The binder covers a patch of a bacterial HTH gntR-type domain-containing protein where strands, helices and loops meet. Much of this target surface is hydrophobic, with an exposed strand edge and several acidic side chains alongside. The binder is a nanobody, and residues are numbered sequentially along each chain, not by an antibody scheme.

Target: MSGNRKAPIYVQLAETIKGRILRNEYRTGELISSAKDIEKEFEVSAITVRKATNILVQEGYLSSKQGIGTRVTRRPDDLAELKLSGNFWDWVDSALTRHLKPETHILEIVTVPCPKRIGELLKIKDDELIWRMKRVRKINGQPASFIVNHASLNLMAGVSEKHFSKQSFLNVFRDHCGVKLSGVEQSVWATVADIDISKKLEVDFGDPVFLVENTYLDSSQNPVEVSCFYFRGDKYVYKTKISF

Starting nanobody: DVQLVESGGGLVQPGGSLRLSCAASGRTEDILAMGWFRQAPGKAREFVVAILPSTSSGDAVSLEGRFTISRDNAKNTVYLQINSLRPEDTAVYYCASWDKRSSGGRWRRNEPDYWGQGTLVTVSS

The predicted pose of the binder on its target:
Amino acid sequence: MSGNRKAPIYVQLAETIKGRILRNEYRTGELISSAKDIEKEFEVSAITVRKATNILVQEGYLSSKQGIGTRVTRRPDDLAELKLSGNFWDWVDSALTRHLKPETHILEIVTVPCPKRIGELLKIKDDELIWRMKRVRKINGQPASFIVNHASLNLMAGVSEKHFSKQSFLNVFRDHCGVKLSGVEQSVWATVADIDISKKLEVDFGDPVFLVENTYLDSSQNPVEVSCFYFRGDKYVYKTKISF
Amino acid sequence: DVQLVESGGGLVQPGGSLRLSCAASGRTEDILAMGWFRQAPGKAREFVVAILPSTSSGDAVSLEGRFTISRDNAKNTVYLQINSLRPEDTAVYYCASWDKRSSGGRWRRNEPDYWGQGTLVTVSS
């Protein structure tokens, strides 16, 4: 099964310039590099540069004026910051306190055979059943993240689905599961949307996605819950501050 | 004790749909989870899906995109919706439940505490 076909060069160039815009290498309203500078930097033709910039004009990232140049335009959506600091409580609540009007939609709450990765993280054997919840978080009516939670059945036995409609998962966990959380082990991966993620996030197959995997620890340092967050790469930026 | 009664099985054509029901009675307050198994002719019984009735939303699980589980807690009933039926889905479908007080504090997939009698689903080829 061959997948060796690459996107046309002008599509690759468009994505490169778009990446620079998203990383703030150009500010809104700023001129990007001239067409000739882009031709030289990427060793591409003038036609290729025009095709690439026309894609970004059509997508609302650039505007061109003859004799002036090509400017970064204001994007329709703001990027939301993920504050994945050592204070793990803050980053969960920050999305709820922003005036971005987040909504959480529960897709499922089920009992499943424990997945291998989750079992390694929670120290649960493959032959056991585990609690799983799937949710989509929307910002201004659009899906922004897809969330998968796993926990032991015993821990979740006293929890009702109604608890999740009004509270963050961490608040439900603290207030209704009787567990004192003391830490999180966090892994962050860059990945792309597969078929399931693309449907949940309403993005194209292969679009950029952050995977954040949090293993929450109780006061005795035992793992109690694994949260997997799939964030749209075009709506979020990971931000942290490390002091010395 | 808990009693489980399945219904809704029958003969369907490939591509069709069925909705199976499992009604629980008896000490239903002791139920932690309810779910479905199936046993094809000559095969071992296999786990299909389960839920925690007390914590589950009304939304269904799409297993492989064809199986959806839901519940009606007022009736102590769990449903299995099977769409796009294939001949290999032919099996006896069993409801099963796991008690909150299962021994050892473990809920092993293949060791439910109670079983229903099963309902036959036949998909003609």

At the start, the nanobody's CDR2 loop lies against target T111, W131, L153 and M156, while CDR3 reaches target D127, E128 and L129. All structures and binding changes here are computed, and none is confirmed by measurement.

## Variant 1: T55→V + K100→R

In the starting design, binder T55 in CDR2 grazes target I109, V159 and S160, and binder K100 in CDR3 has no steady partner. Suppose someone swaps in T55→V + K100→R. Would that be an upgrade for binding?

No, the prediction is a downgrade, and the starting design remains the running best. The variant has no reliable modelled position, so contacts cannot assign the loss to either mutation.

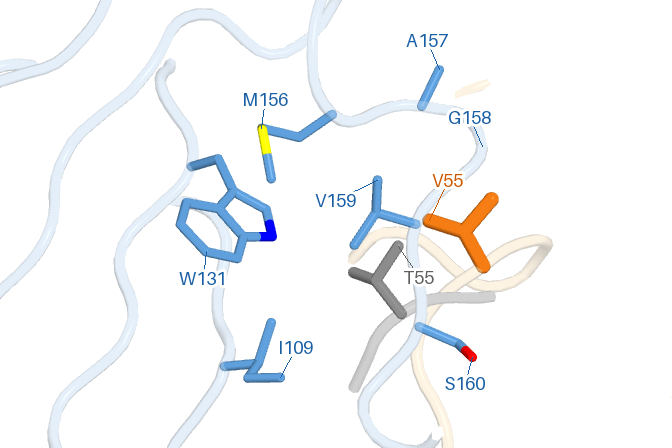
T55→V is shown near target I109, V159 and S160, with the old side chain gray, the new one orange and target residues blue. Only one of the repeated predictions is pictured each time, with dashes for its possible hydrogen bonds; the text follows the consensus of the predictions, so the two can differ.

## Variant 2: T55→V

Valine replaces the hydroxyl of binder T55 with a methyl group, beside target I109, V159 and S160. True or false: T55→V alone would cost the binder some of its binding.

True, much of the predicted binding is lost, and no clear pose emerges. The hydroxyl may help this version of the loop keep its shape. K100→R may have softened the loss in the previous variant, though contacts do not show how.

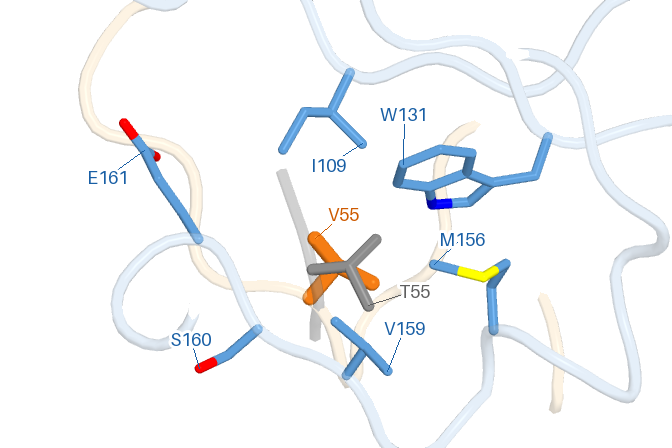
T55→V is shown with target I109, W131, M156 and E161.

## Variant 3: S56→R

Binder S56 in CDR2 only brushes target E161. Does the S56→R variant hold on to the target more tightly?

Seemingly not; its predicted grip loosens greatly, and its placement is uncertain. Arginine can pair with glutamate, but its long side chain may not fit where serine sits.

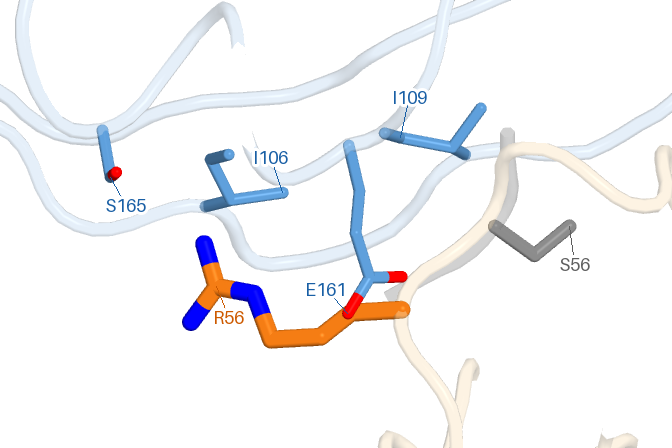
S56→R is laid onto the earlier pose, near target I109, E161 and S165.

## Variant 4: T55→R

Binder T55 lightly touches target I109, V159 and S160. Does T55→R make the binder–target association less stable?

Yes, the computed association becomes far less stable, with no dependable pose. A long, charged side chain is plausibly a poor neighbour for hydrophobic target I109.

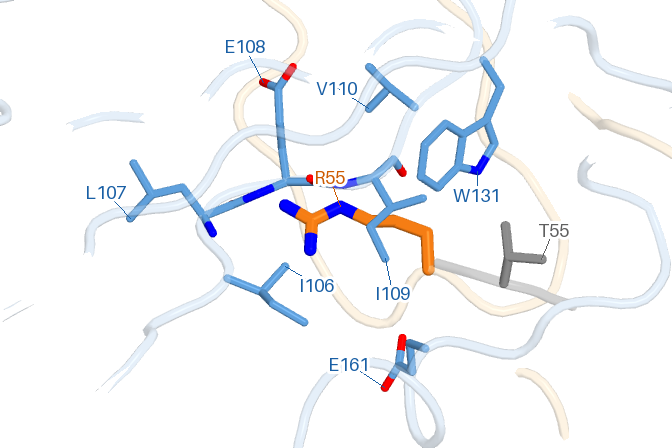
T55→R is laid onto the earlier pose, beside target E108, I109 and E161.

## Variant 5: A50→V + S54→A

In CDR2, binder A50 rests against target T111, and their backbones share a hydrogen bond. Binder S54 skims target A157, V159 and S160. Is A50→V + S54→A harmful or helpful to the complex?

Very harmful, by prediction, and the binder cannot be placed with confidence. Branched valine might crowd the backbone pairing, and alanine removes a hydroxyl that could form hydrogen bonds. Either could be responsible.

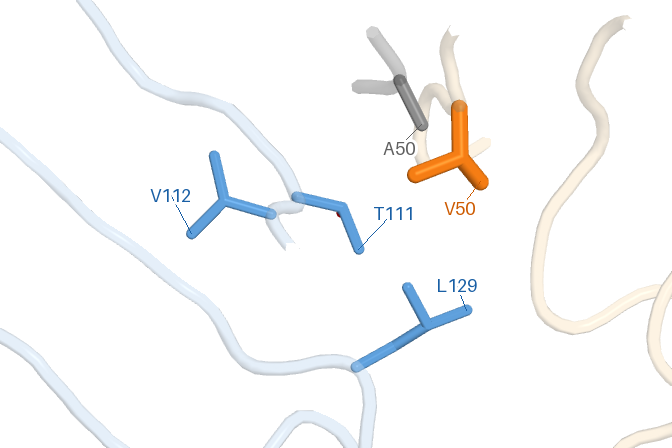
A50→V is shown with target T111, V112 and L129.

## Variant 6: I51→V + L52→V

Binder I51 in CDR2 just reaches target T111, while binder L52 nestles against target W131, L153 and M156. Suppose someone swaps in I51→V + L52→V. Would that be an upgrade?

No, modelled binding takes a downgrade, so the starting design is still the running best. There is no trustworthy pose to inspect, but valine at binder position 52 may fall short of the hydrophobic cluster that leucine reaches.

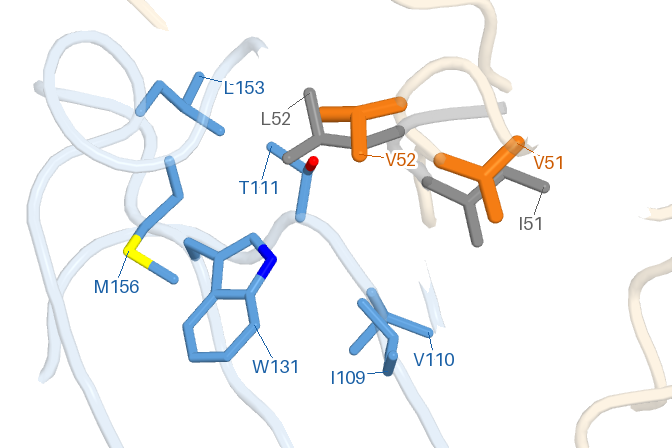
I51→V + L52→V is shown with target T111, W131, L153 and M156.

## Variant 7: I51→V + D59→G

Binder I51 grazes target T111, and binder D59, also in CDR2, makes no lasting target contact. True or false: I51→V + D59→G would cost the binder some of its binding.

False; it gains predicted binding, and both mutations enter the running best. Binder V51 only brushes target I109 and T111, and binder G59 has no steady partner, so direct contacts do not explain the gain. Glycine may free the loop's backbone or relieve charge repulsion near an acidic surface, but neither mutation is tested alone.

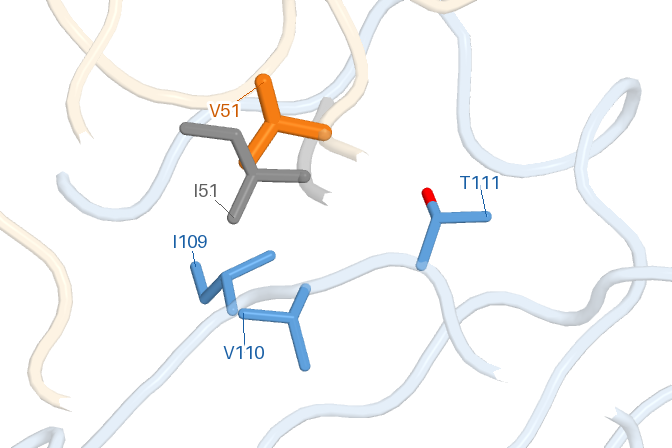
I51→V is shown beside target I109, V110 and T111.

## Variant 8: R106→L

Binder R106 in CDR3 lies against target E128 and forms a salt bridge with it, though the like charge of target K125 is close. Does the R106→L variant hold on more tightly?

Seemingly not; its computed grip is far looser, and no settled pose appears. Losing the salt bridge probably outweighs any relief from repulsion.

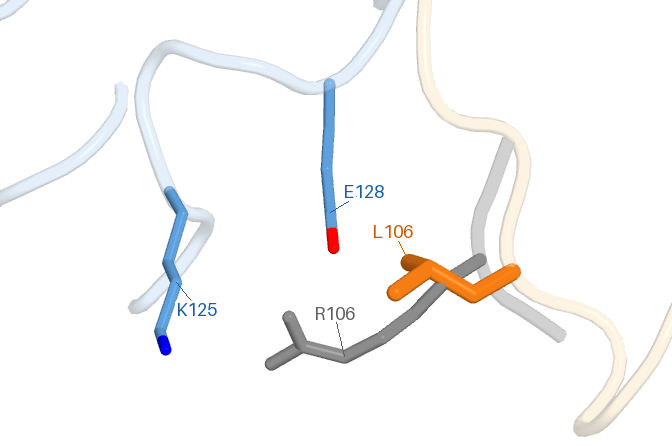
R106→L is laid onto the earlier pose, next to target K125 and E128.

## Variant 9: W98→T + R108→N

In the running best's CDR3, W98 leans on target L129, and R108 lightly touches target D127 and E128. Does W98→T + R108→N make the association less stable?

Yes, it is predicted to be much less stable, and the binder's position is unresolved. The cause could be lost aromatic cover for target L129, lost positive charge beside an acidic loop, or both.

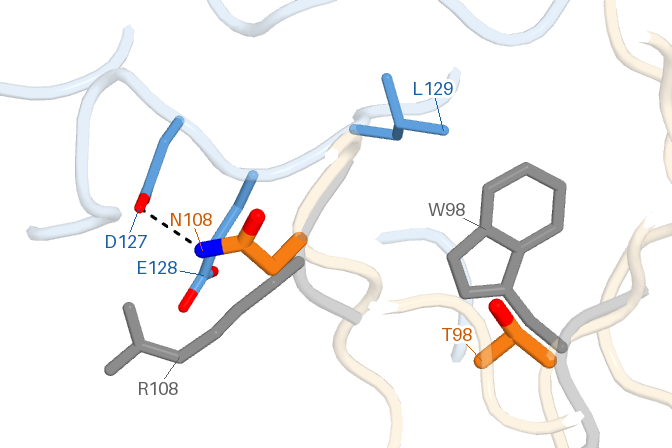
W98→T + R108→N is shown with target D127, E128 and L129.

## Variant 10: V51→L + L52→R

Binder V51 skims target I109 and T111, while binder L52 now sits against target W131 and L153. Is V51→L + L52→R harmful or helpful to the complex?

Strongly harmful in the prediction, which yields no convincing pose. Burying arginine's charge in a hydrophobic patch is likely to be costly, although leucine at binder position 51 could also contribute.

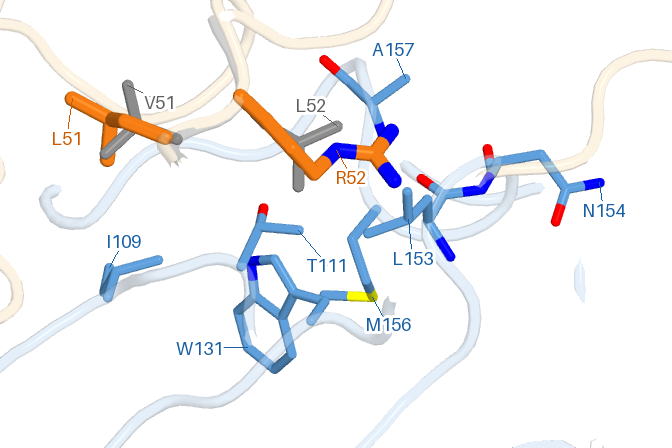
V51→L + L52→R is laid onto the earlier pose, with target T111, W131 and L153.

## Variant 11: T55→V

In the running best, which carries I51→V + D59→G, binder T55 grazes only target I109. Suppose someone swaps in T55→V here. Would that be an upgrade for binding?

Yes, a predicted upgrade, and it joins the running best. Binder V55 sits snugly against target I109, pairing two hydrophobic side chains. The same mutation fares very badly in the starting design, so the earlier CDR2 changes presumably let the loop present valine differently. A mutation's effect depends on its neighbours.

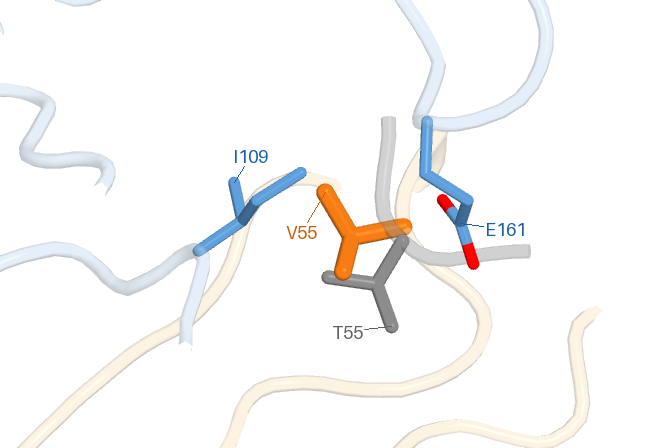
T55→V is shown with target I109 and E161.

## Variant 12: V51→Y

Binder V51 now rests against target V110. True or false: V51→Y would cost the binder some of its binding.

True, predicted binding falls sharply, and V51 stays. No reliable pose emerges, but tyrosine's ring is probably too bulky this close to the target strand.

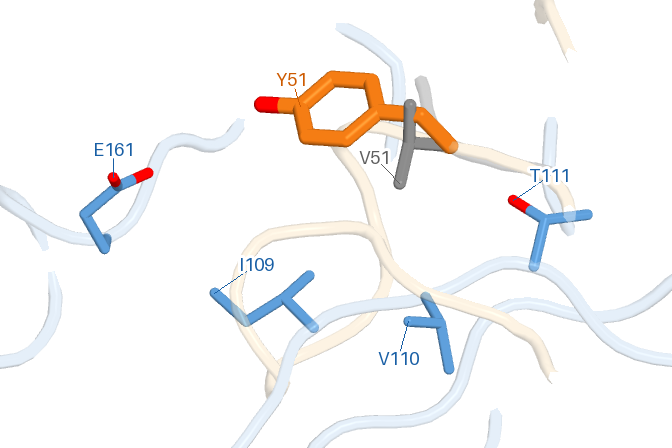
V51→Y is laid onto the earlier pose, beside target I109, V110 and T111.

## Variant 13: V55→D + G59→N

Binder V55 presses on target I109, and binder G59 now brushes target L107, E108 and V110. Does the V55→D + G59→N variant hold on more tightly?

Seemingly not; its modelled grip loosens, and neither mutation is kept. Binder D55 meets target K162 instead of I109, while binder N59 grazes target L107 and E161. The lysine contact may not repay the lost hydrophobic one, or the loop may need glycine's flexibility.

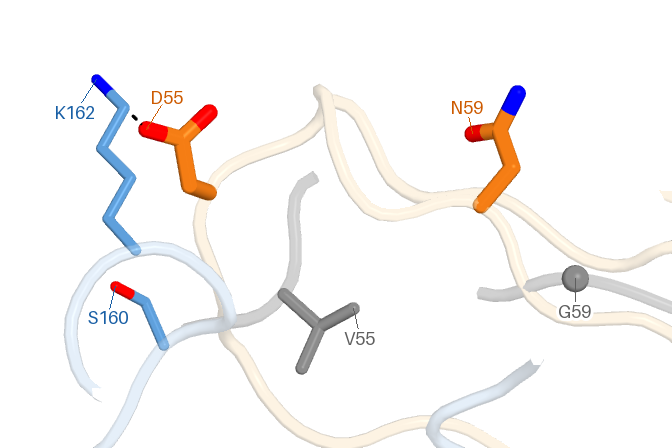
V55→D + G59→N is shown near target S160 and K162, with the old binder laid onto the new pose.

## Variant 14: R109→Y

Binder R109 in CDR3 lies against target P113, D127 and L129, and its backbone hydrogen-bonds to that of D127. Does R109→Y make the association less stable?

No, the computed association becomes more stable, making this the running best. Binder Y109 keeps all those contacts, and binder V61 in the framework gains one with target E108. The unchanged partners at binder position 109 do not explain the gain, though a flat ring may suit proline and leucine better than arginine does.

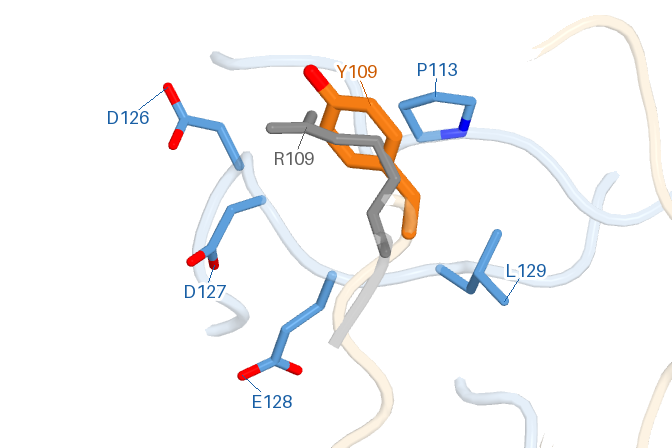
R109→Y is shown with target P113, D127 and L129.

## What this target wants from a binder

The overall best is variant 14, carrying I51→V + T55→V + D59→G + R109→Y. Its predicted binding is far better than the starting design's, and its interface is modelled with confidence.

Final nanobody: DVQLVESGGGLVQPGGSLRLSCAASGRTEDILAMGWFRQAPGKAREFVVAVLPSVSSGGAVSLEGRFTISRDNAKNTVYLQINSLRPEDTAVYYCASWDKRSSGGRWRYNEPDYWGQGTLVTVSS

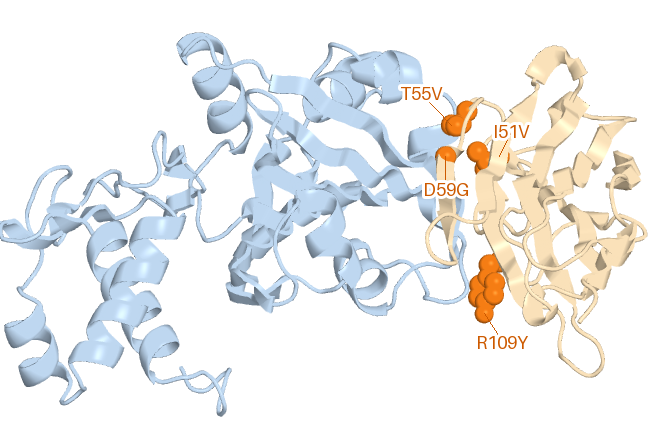
The final complex shows the target in pale blue and the binder in pale orange, with side chains that differ from the start as orange spheres.

The predictions favor a compact CDR2 along the target strand, where binder A50 and G58 make backbone hydrogen bonds with target T111 and I109. They favor valine at binder position 51 together with glycine at 59 and, in that setting, valine at 55 against target I109. Leucine suits binder position 52, beside target M156. Small polar side chains suit binder positions 54 and 56: S54 hydrogen-bonds to the backbone of target A157 and V159, and S56 to target E161.

Around target P113 and L129, the predictions favor aromatic side chains, supplied by binder F47, W98, W107 and Y109. Binder W107 also pairs its backbone with target L129 and joins binder L32 against target L153. Positive charge belongs at the acidic loop, where binder R106 and R108 form salt bridges with target E128 and D127.

The predictions disfavor arginine at binder positions 55 and 56, tyrosine at 51 and leucine at 106. Replacing binder A50, L52, S54, W98 or R108 also looks risky, though that evidence comes only from paired mutations.